Minibinder edits against a bacterial RidA family protein

The target was a RidA family protein from bacteria.

Target sequence: MPFQKFHTTQVTAGAGSYSQALLAGRTLYLSGQTGEGLDGAPPARGDAAAQARQACENIRQLLAEAGGDLSHVVKLTNYITDRAYRKPVYAVIAEYFGPHAPASTGVIVDGLASEDFLVEIDATACIPEAGEENED

Starting binder sequence: MTEKEKDEIIYKEMIALAEELIEAGESRSAIIAALLKLMPPPSEAMMKLERRVIRKMLRLYREHQERKAAQQ

Predicted starting complex, target first:
Amino acid sequence: MPFQKFHTTQVTAGAGSYSQALLAGRTLYLSGQTGEGLDGAPPARGDAAAQARQACENIRQLLAEAGGDLSHVVKLTNYITDRAYRKPVYAVIAEYFGPHAPASTGVIVDGLASEDFLVEIDATACIPEAGEENED
Amino acid sequence: MTEKEKDEIIYKEMIALAEELIEAGESRSAIIAALLKLMPPPSEAMMKLERRVIRKMLRLYREHQERKAAQQ
């Protein structure tokens, strides 16, 4: 098996065809995370900063499931539905990722899977092998 | 109190919580979520502590599951 799948308490509605995260070797590929909680909690309506915070917490959870943390994220791609949301969203991203600033792409898009989603954050991480950290 | 001593107090408190949740039958994912909610978004030092806590919890969870399997 070349991949290890990671799920929490949620499969995104209409999305039974994909995994929340896949670990292939040391590379962790995460599905894009929105303001919807991994437990199905709805996004904070109209609040892009709150949605970005939930997306970052989702990423943090999925990384932990794979034995990693936010410092292992090497790339972010940020999808935002309105230019006015950029400042509050990037303030949240800096709070979570600022110490370990990953490579980053940000774009303004016409929309996401639901009208309620104002931000989606796609992360890719490099996870240390367990033996590399457990040898201490 | 040094920062290292503060970190060890937090570590012990988090592991005690993890052990309690494991014994209560909480899922692996629910335990991770609970622990992360109690740790702030990270500075470098906090990231190391988070990693230690999660790694230890995962080991304790695995050992617990193995004990349950041996008791059936």

All structures and binding outcomes here were computed predictions, and none came from an assay.

When S29A+I32R went into the binder, predicted affinity fell sharply. Both positions lay in the binder's second helix. S29 had hydrogen bonded to target E65 and, through the backbone, to Q61, while I32 had rested against target Q61, A64 and E65. The mutant could not be placed reliably on the target. Losing the hydroxyl or forcing a long, charged side chain into a packing site could each have been responsible. The starting design remained the parent.

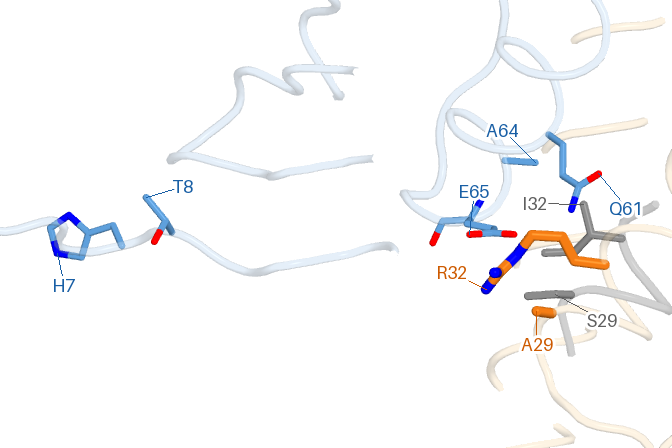
S29A+I32R near target T8, Q61, A64 and E65, with old side chains in gray, new ones in orange and target residues in blue. Each close-up shows one of several predicted models, with close polar atoms joined by dashes; only those that persist from model to model count as bonds in the text.

In the E50Q mutant, predicted recognition of the target was about equal to the parent's. E50, in the binder's third helix, had formed a salt bridge with target R60, and glutamine replaced it with a hydrogen bond. A neutral polar partner apparently served the arginine about as well as a charged one. The edit was not kept.

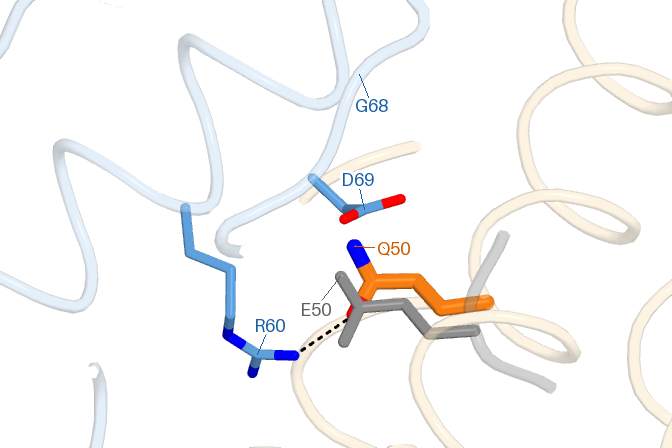
E50Q with target R60, G68 and D69.

For M39P+S43Y, the predicted outcome was a large loss of affinity. Both sat in the loop between the binder's second and third helices. M39 had made a backbone hydrogen bond with target R60, whereas S43 had no lasting contact. No dependable complex emerged. Proline restricts the backbone and tyrosine adds considerable bulk, so either might have disturbed the loop.

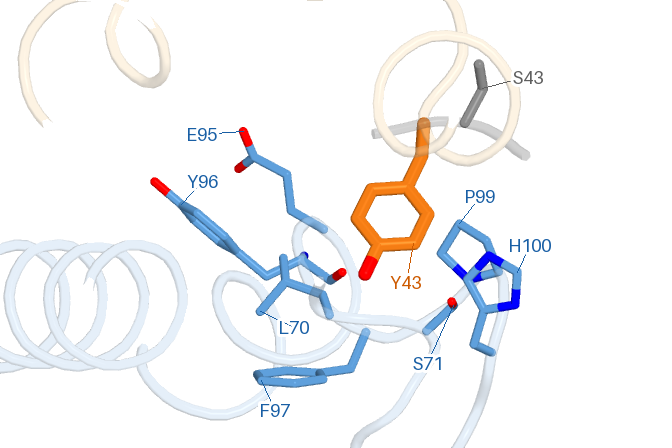
S43Y laid onto the parent's pose, near target L70, S71, E95, Y96 and H100.

L36K yielded a binder predicted to grip the target far less firmly than the parent did. L36, in the second helix, had lain against target R60 and Q61, with a backbone hydrogen bond to R60. With lysine there, the binding mode became uncertain. A plausible cause was the positive charge brought up against the target's arginine.

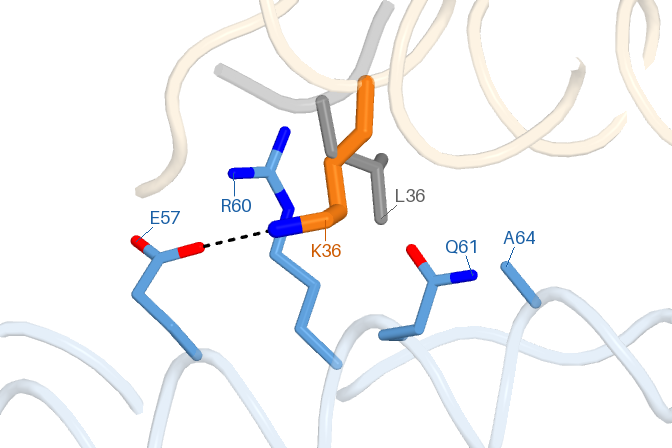
L36K with target E57, R60, Q61 and A64.

M39K+E50F weakened predicted affinity. The backbone hydrogen bond from binder position 39 and the salt bridge from position 50, both to target R60, gave way to glancing contacts. Binder I32 also lost touch with target Q61, and binder R51 lost a hydrogen bond to target S71. Lysine could have repelled R60, and phenylalanine lacked the polar group that glutamate or glutamine had offered it, but the two effects were not separated.

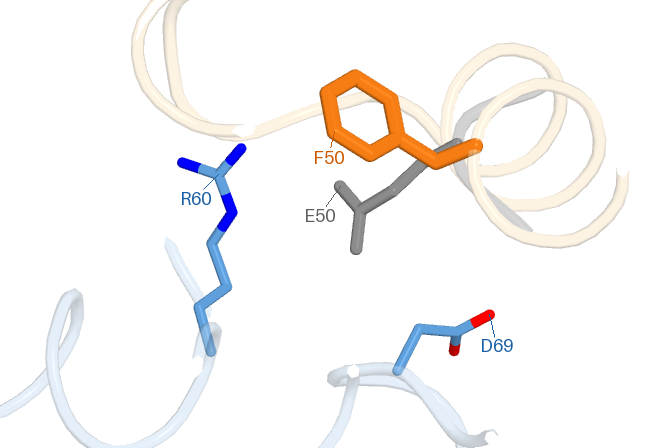
E50F with target R60 and D69.

When M39E alone was put into the binder, predicted affinity rose. The contacts did not readily explain this. E39 only grazed target R60, and although binder P42 now leaned on that arginine, binder R28, I32 and R51 lost interactions with target E65, A64 and S71, respectively. A negative charge near R60 may have helped without forming a steady salt bridge. This mutant became the parent.

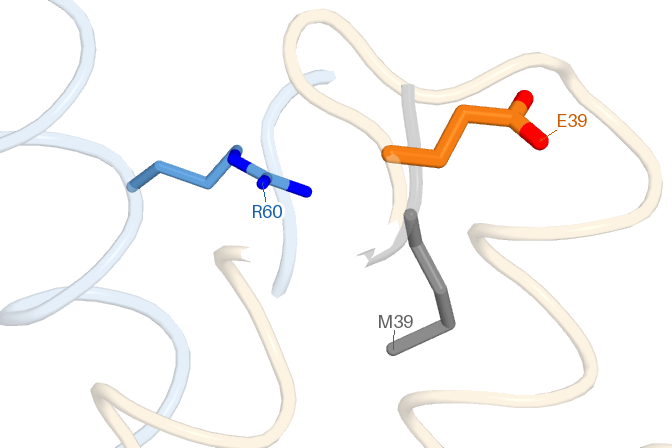
M39E beside target R60.

In the L36Q+L58F mutant, predicted recognition improved over the parent's. Q36 kept leucine's contacts and added hydrogen bonding to the backbone of target R60 and Q61, something an amide can do and a hydrocarbon side chain cannot. In the third helix, L58 had made no steady contact, but the larger F58 reached target E65. Binder I32 regained target A64 and E39 made a backbone hydrogen bond with R60, while binder S29, R51 and R55 lost packing against target T8, H72 and E133, respectively. Either edit could have supplied the gain. Both were carried forward with M39E as the new parent.

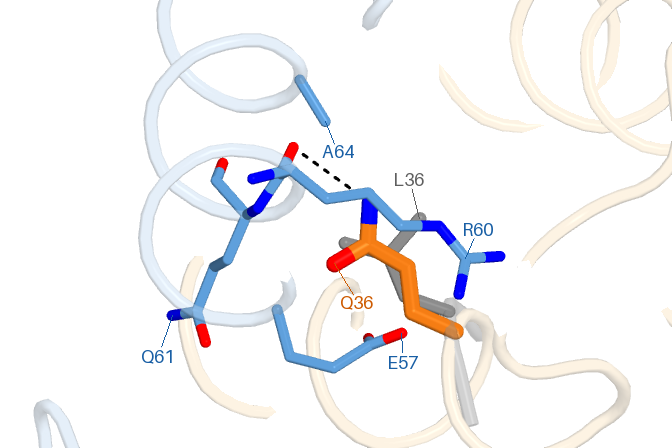
L36Q with target E57, R60, Q61 and A64.

For P42F, the predicted outcome was a steep drop in affinity. P42, in the binder's loop, had nestled among target R60, L70 and Y96, and the mutant found no convincing position on the target. The compact proline ring probably fitted a space too small for phenylalanine, and may also have held the loop in shape.

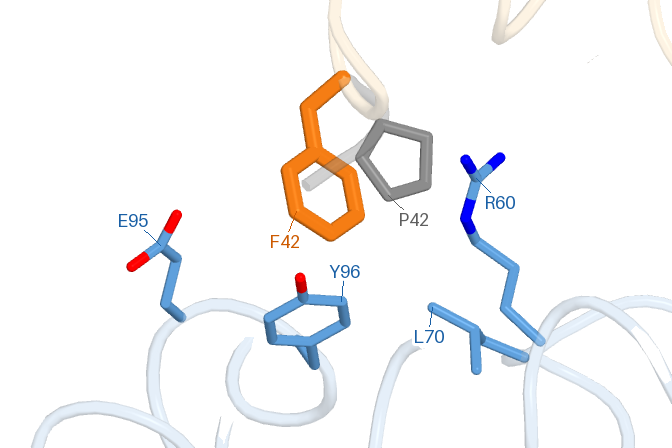
P42F with target R60, L70, E95 and Y96.

E50Q+R51Q gave a binder with a much weaker predicted grip than the parent's. These neighbors in the third helix had formed salt bridges, E50 with target R60 and R51 with D69 in a target loop. With both neutralized, no reliable complex was predicted. The earlier tolerance of E50Q pointed toward R51Q or the combination, although that result had come from a different parent.

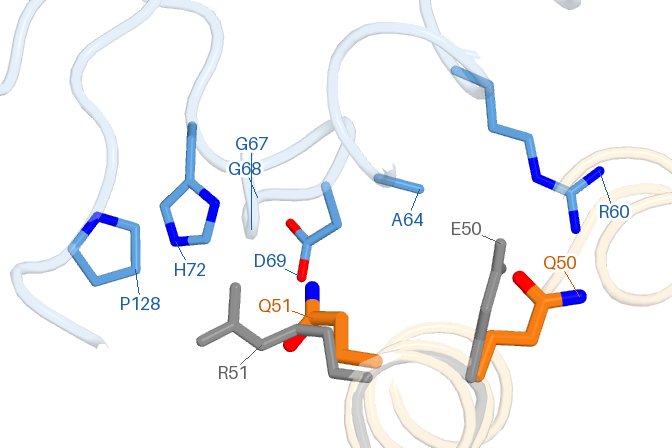
E50Q+R51Q laid onto the parent's pose, near target R60, G68, D69 and H72.

A34T+P42F greatly weakened predicted affinity. A34, in the binder's second helix, had no regular contact with the target, while the other edit again removed the proline from among target R60, L70 and Y96. The placement was once more uncertain. P42F had done as much alone, so little could be learned about the threonine.

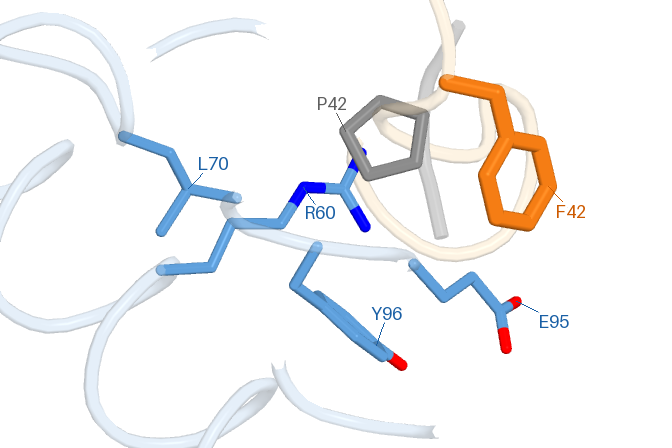
P42F, from the A34T+P42F mutant, with target R60, L70, E95 and Y96.

With R55H in the binder, predicted affinity fell. R55, in the third helix, had only brushed N134, E135 and D136 at the target's C-terminus. Histidine instead lay against target G67 and hydrogen bonded to its backbone, and binder R51 gained contact with target H72. These additions did not make up for the change, perhaps because arginine's positive charge suited the acidic tail even without a fixed pairing.

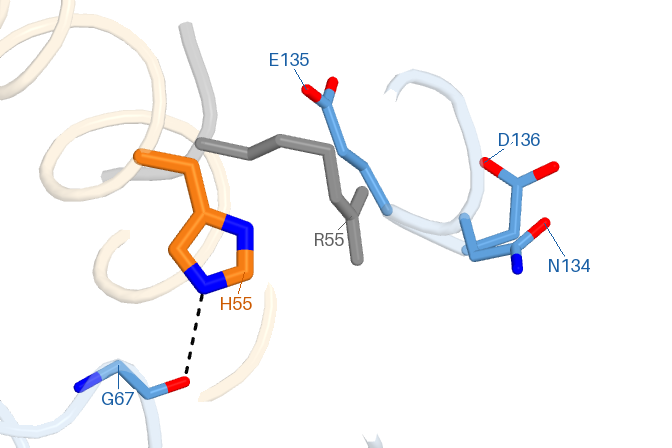
R55H with target G67, N134, E135 and D136.

In the R55M mutant, predicted recognition was far poorer than in the parent. Methionine settled against target E133, and binder R51 gained a salt bridge to the same residue, but binder E39 lost its backbone hydrogen bond with target R60. The contacts alone did not account for so large a drop. Both replacements at position 55 gave up a full positive charge near the acidic tail, and the wholly nonpolar one fared worse.

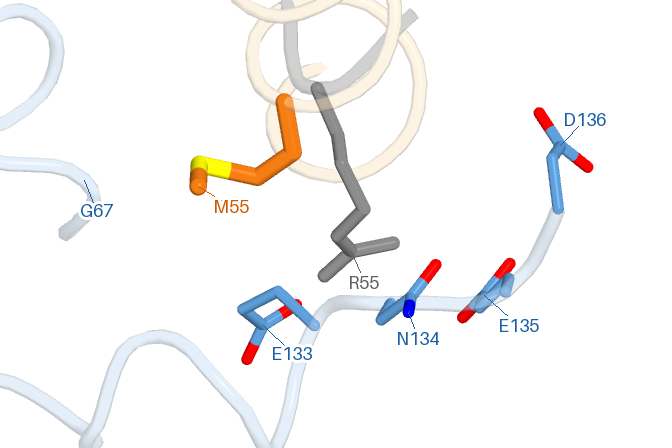
R55M with target G67, E133, N134, E135 and D136.

For R51L, the predicted outcome was a heavy loss of affinity. The binder's arginine had both packed against target D69 and paired with its charge, and the leucine mutant had no trustworthy docked position. This single edit suggested that the interface depended on a long, polar side chain here, since leucine could offer the carboxylate neither a charge nor a hydrogen bond.

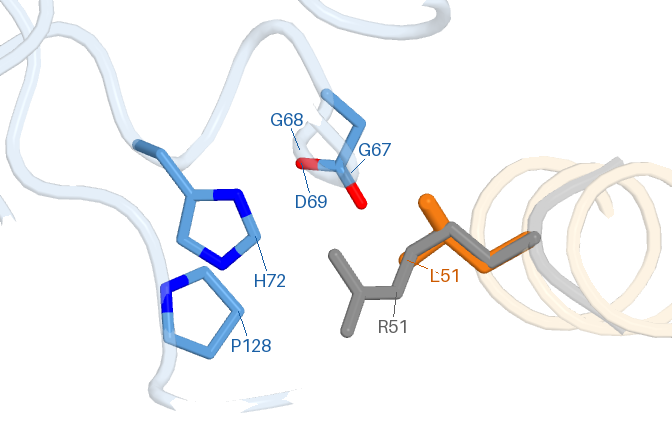
R51L laid onto the parent's pose, near target G67, G68, D69 and H72.

Q36L+P42F yielded a binder predicted to hold the target far less firmly than the parent did. Restoring leucine removed the hydrogen bonds that glutamine had added to the backbone of target R60 and Q61. This time a complex was resolved, with F42 against target E95 and Y96 and away from R60 and L70. Binder P41 left target E95 and took over the R60 and L70 contacts. The exchange suggested that the loop had shifted to accommodate the aromatic ring.

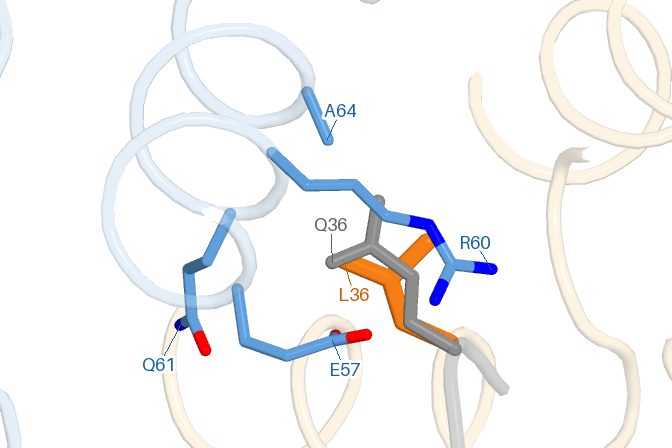
Q36L with target E57, R60, Q61 and A64.

E19K+P42F sharply weakened predicted affinity. Position 19, in the binder's first helix, made no steady contact as either glutamate or lysine. F42 again lay on target E95 and Y96, and binder P41 again moved from E95 to R60 and L70. Binder R51 picked up target H72, but binder Q36 lost its hydrogen bond to the backbone of target Q61, hinting that the disturbance reached the second helix. P42F was the likely cause, given its effect alone.

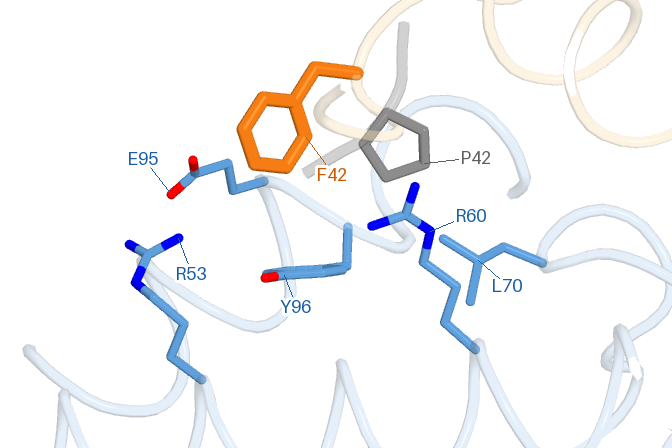
P42F, from the E19K+P42F mutant, with target R53, R60, L70, E95 and Y96.

When Q36L+R51Q went into the binder, predicted affinity declined. L36 still packed against target R60 and Q61 but lacked glutamine's extra hydrogen bonds, and Q51 kept a hydrogen bond to target D69 in place of the salt bridge. Binder A33 gained a backbone hydrogen bond with target Q61, while binder E39 lost its own with R60. The loss was milder than with R51L, consistent with an amide partly satisfying D69, but it could not be divided between the two edits.

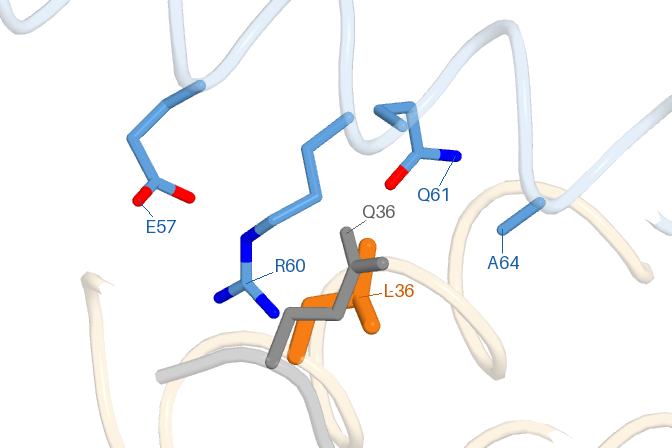
Q36L, from the Q36L+R51Q mutant, with target E57, R60, Q61 and A64.

In the A33L+R59M mutant, predicted recognition was poorer than in the parent. Binder position 33, in the second helix, only skimmed target Q61 as either alanine or leucine. R59, in the third helix, had lightly touched target D136, and methionine lost that contact. Binder R51 and R55 formed salt bridges with target E133, and R51 also met H72, so the contacts left the decline unexplained. Removing positive charge near the acidic tail was one possibility, though neither edit was tested alone.

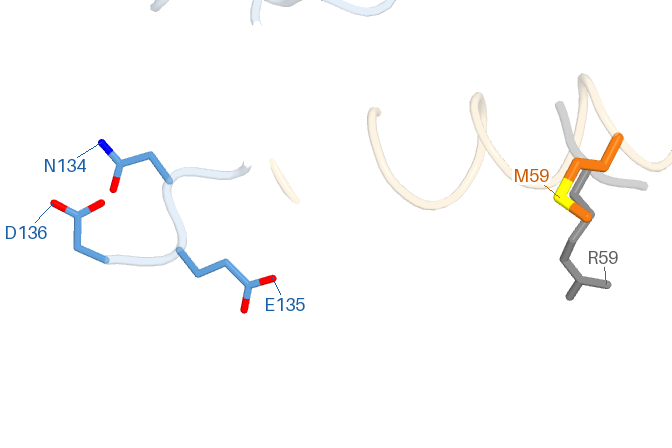
R59M with target N134, E135 and D136.

The best design overall carried L36Q+M39E+L58F. It had a confidently modelled interface and was predicted to bind far better than the starting design.

Final binder sequence: MTEKEKDEIIYKEMIALAEELIEAGESRSAIIAALQKLEPPPSEAMMKLERRVIRKMFRLYREHQERKAAQQ

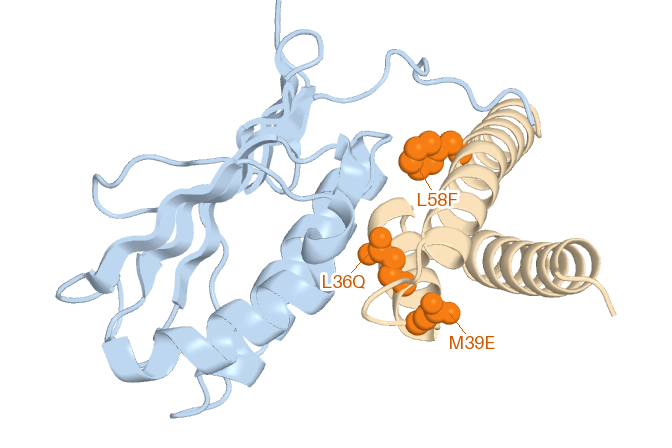
The final complex, with the target in pale blue, the binder in pale orange and the side chains changed from the start as orange spheres.

Overall, the predictions favored a binder that surrounded target R60 with acidic or neutral polar side chains: Q36 bonding to the target's backbone, E39 nearby and E50 forming a salt bridge, although glutamine at 50 had served in the starting design. Along the same target helix, the best design used the hydroxyl of S29 to bond with E65, and the nonpolar I32 and F58 to cover A64 and E65, though none of these was tested singly. In the binder's loop, the predictions favored the compact P42 against target R60, L70 and Y96. The unedited binder residues P41 and M47 extended the packing to target E95, S71 and H100. In the third helix, they favored arginine at 51 for target D69 and at 55 near the acidic tail. The changes to avoid were lysine at 36 beside target R60, phenylalanine at 42, and loss of the positive charge at 51 or 55, especially to a nonpolar side chain.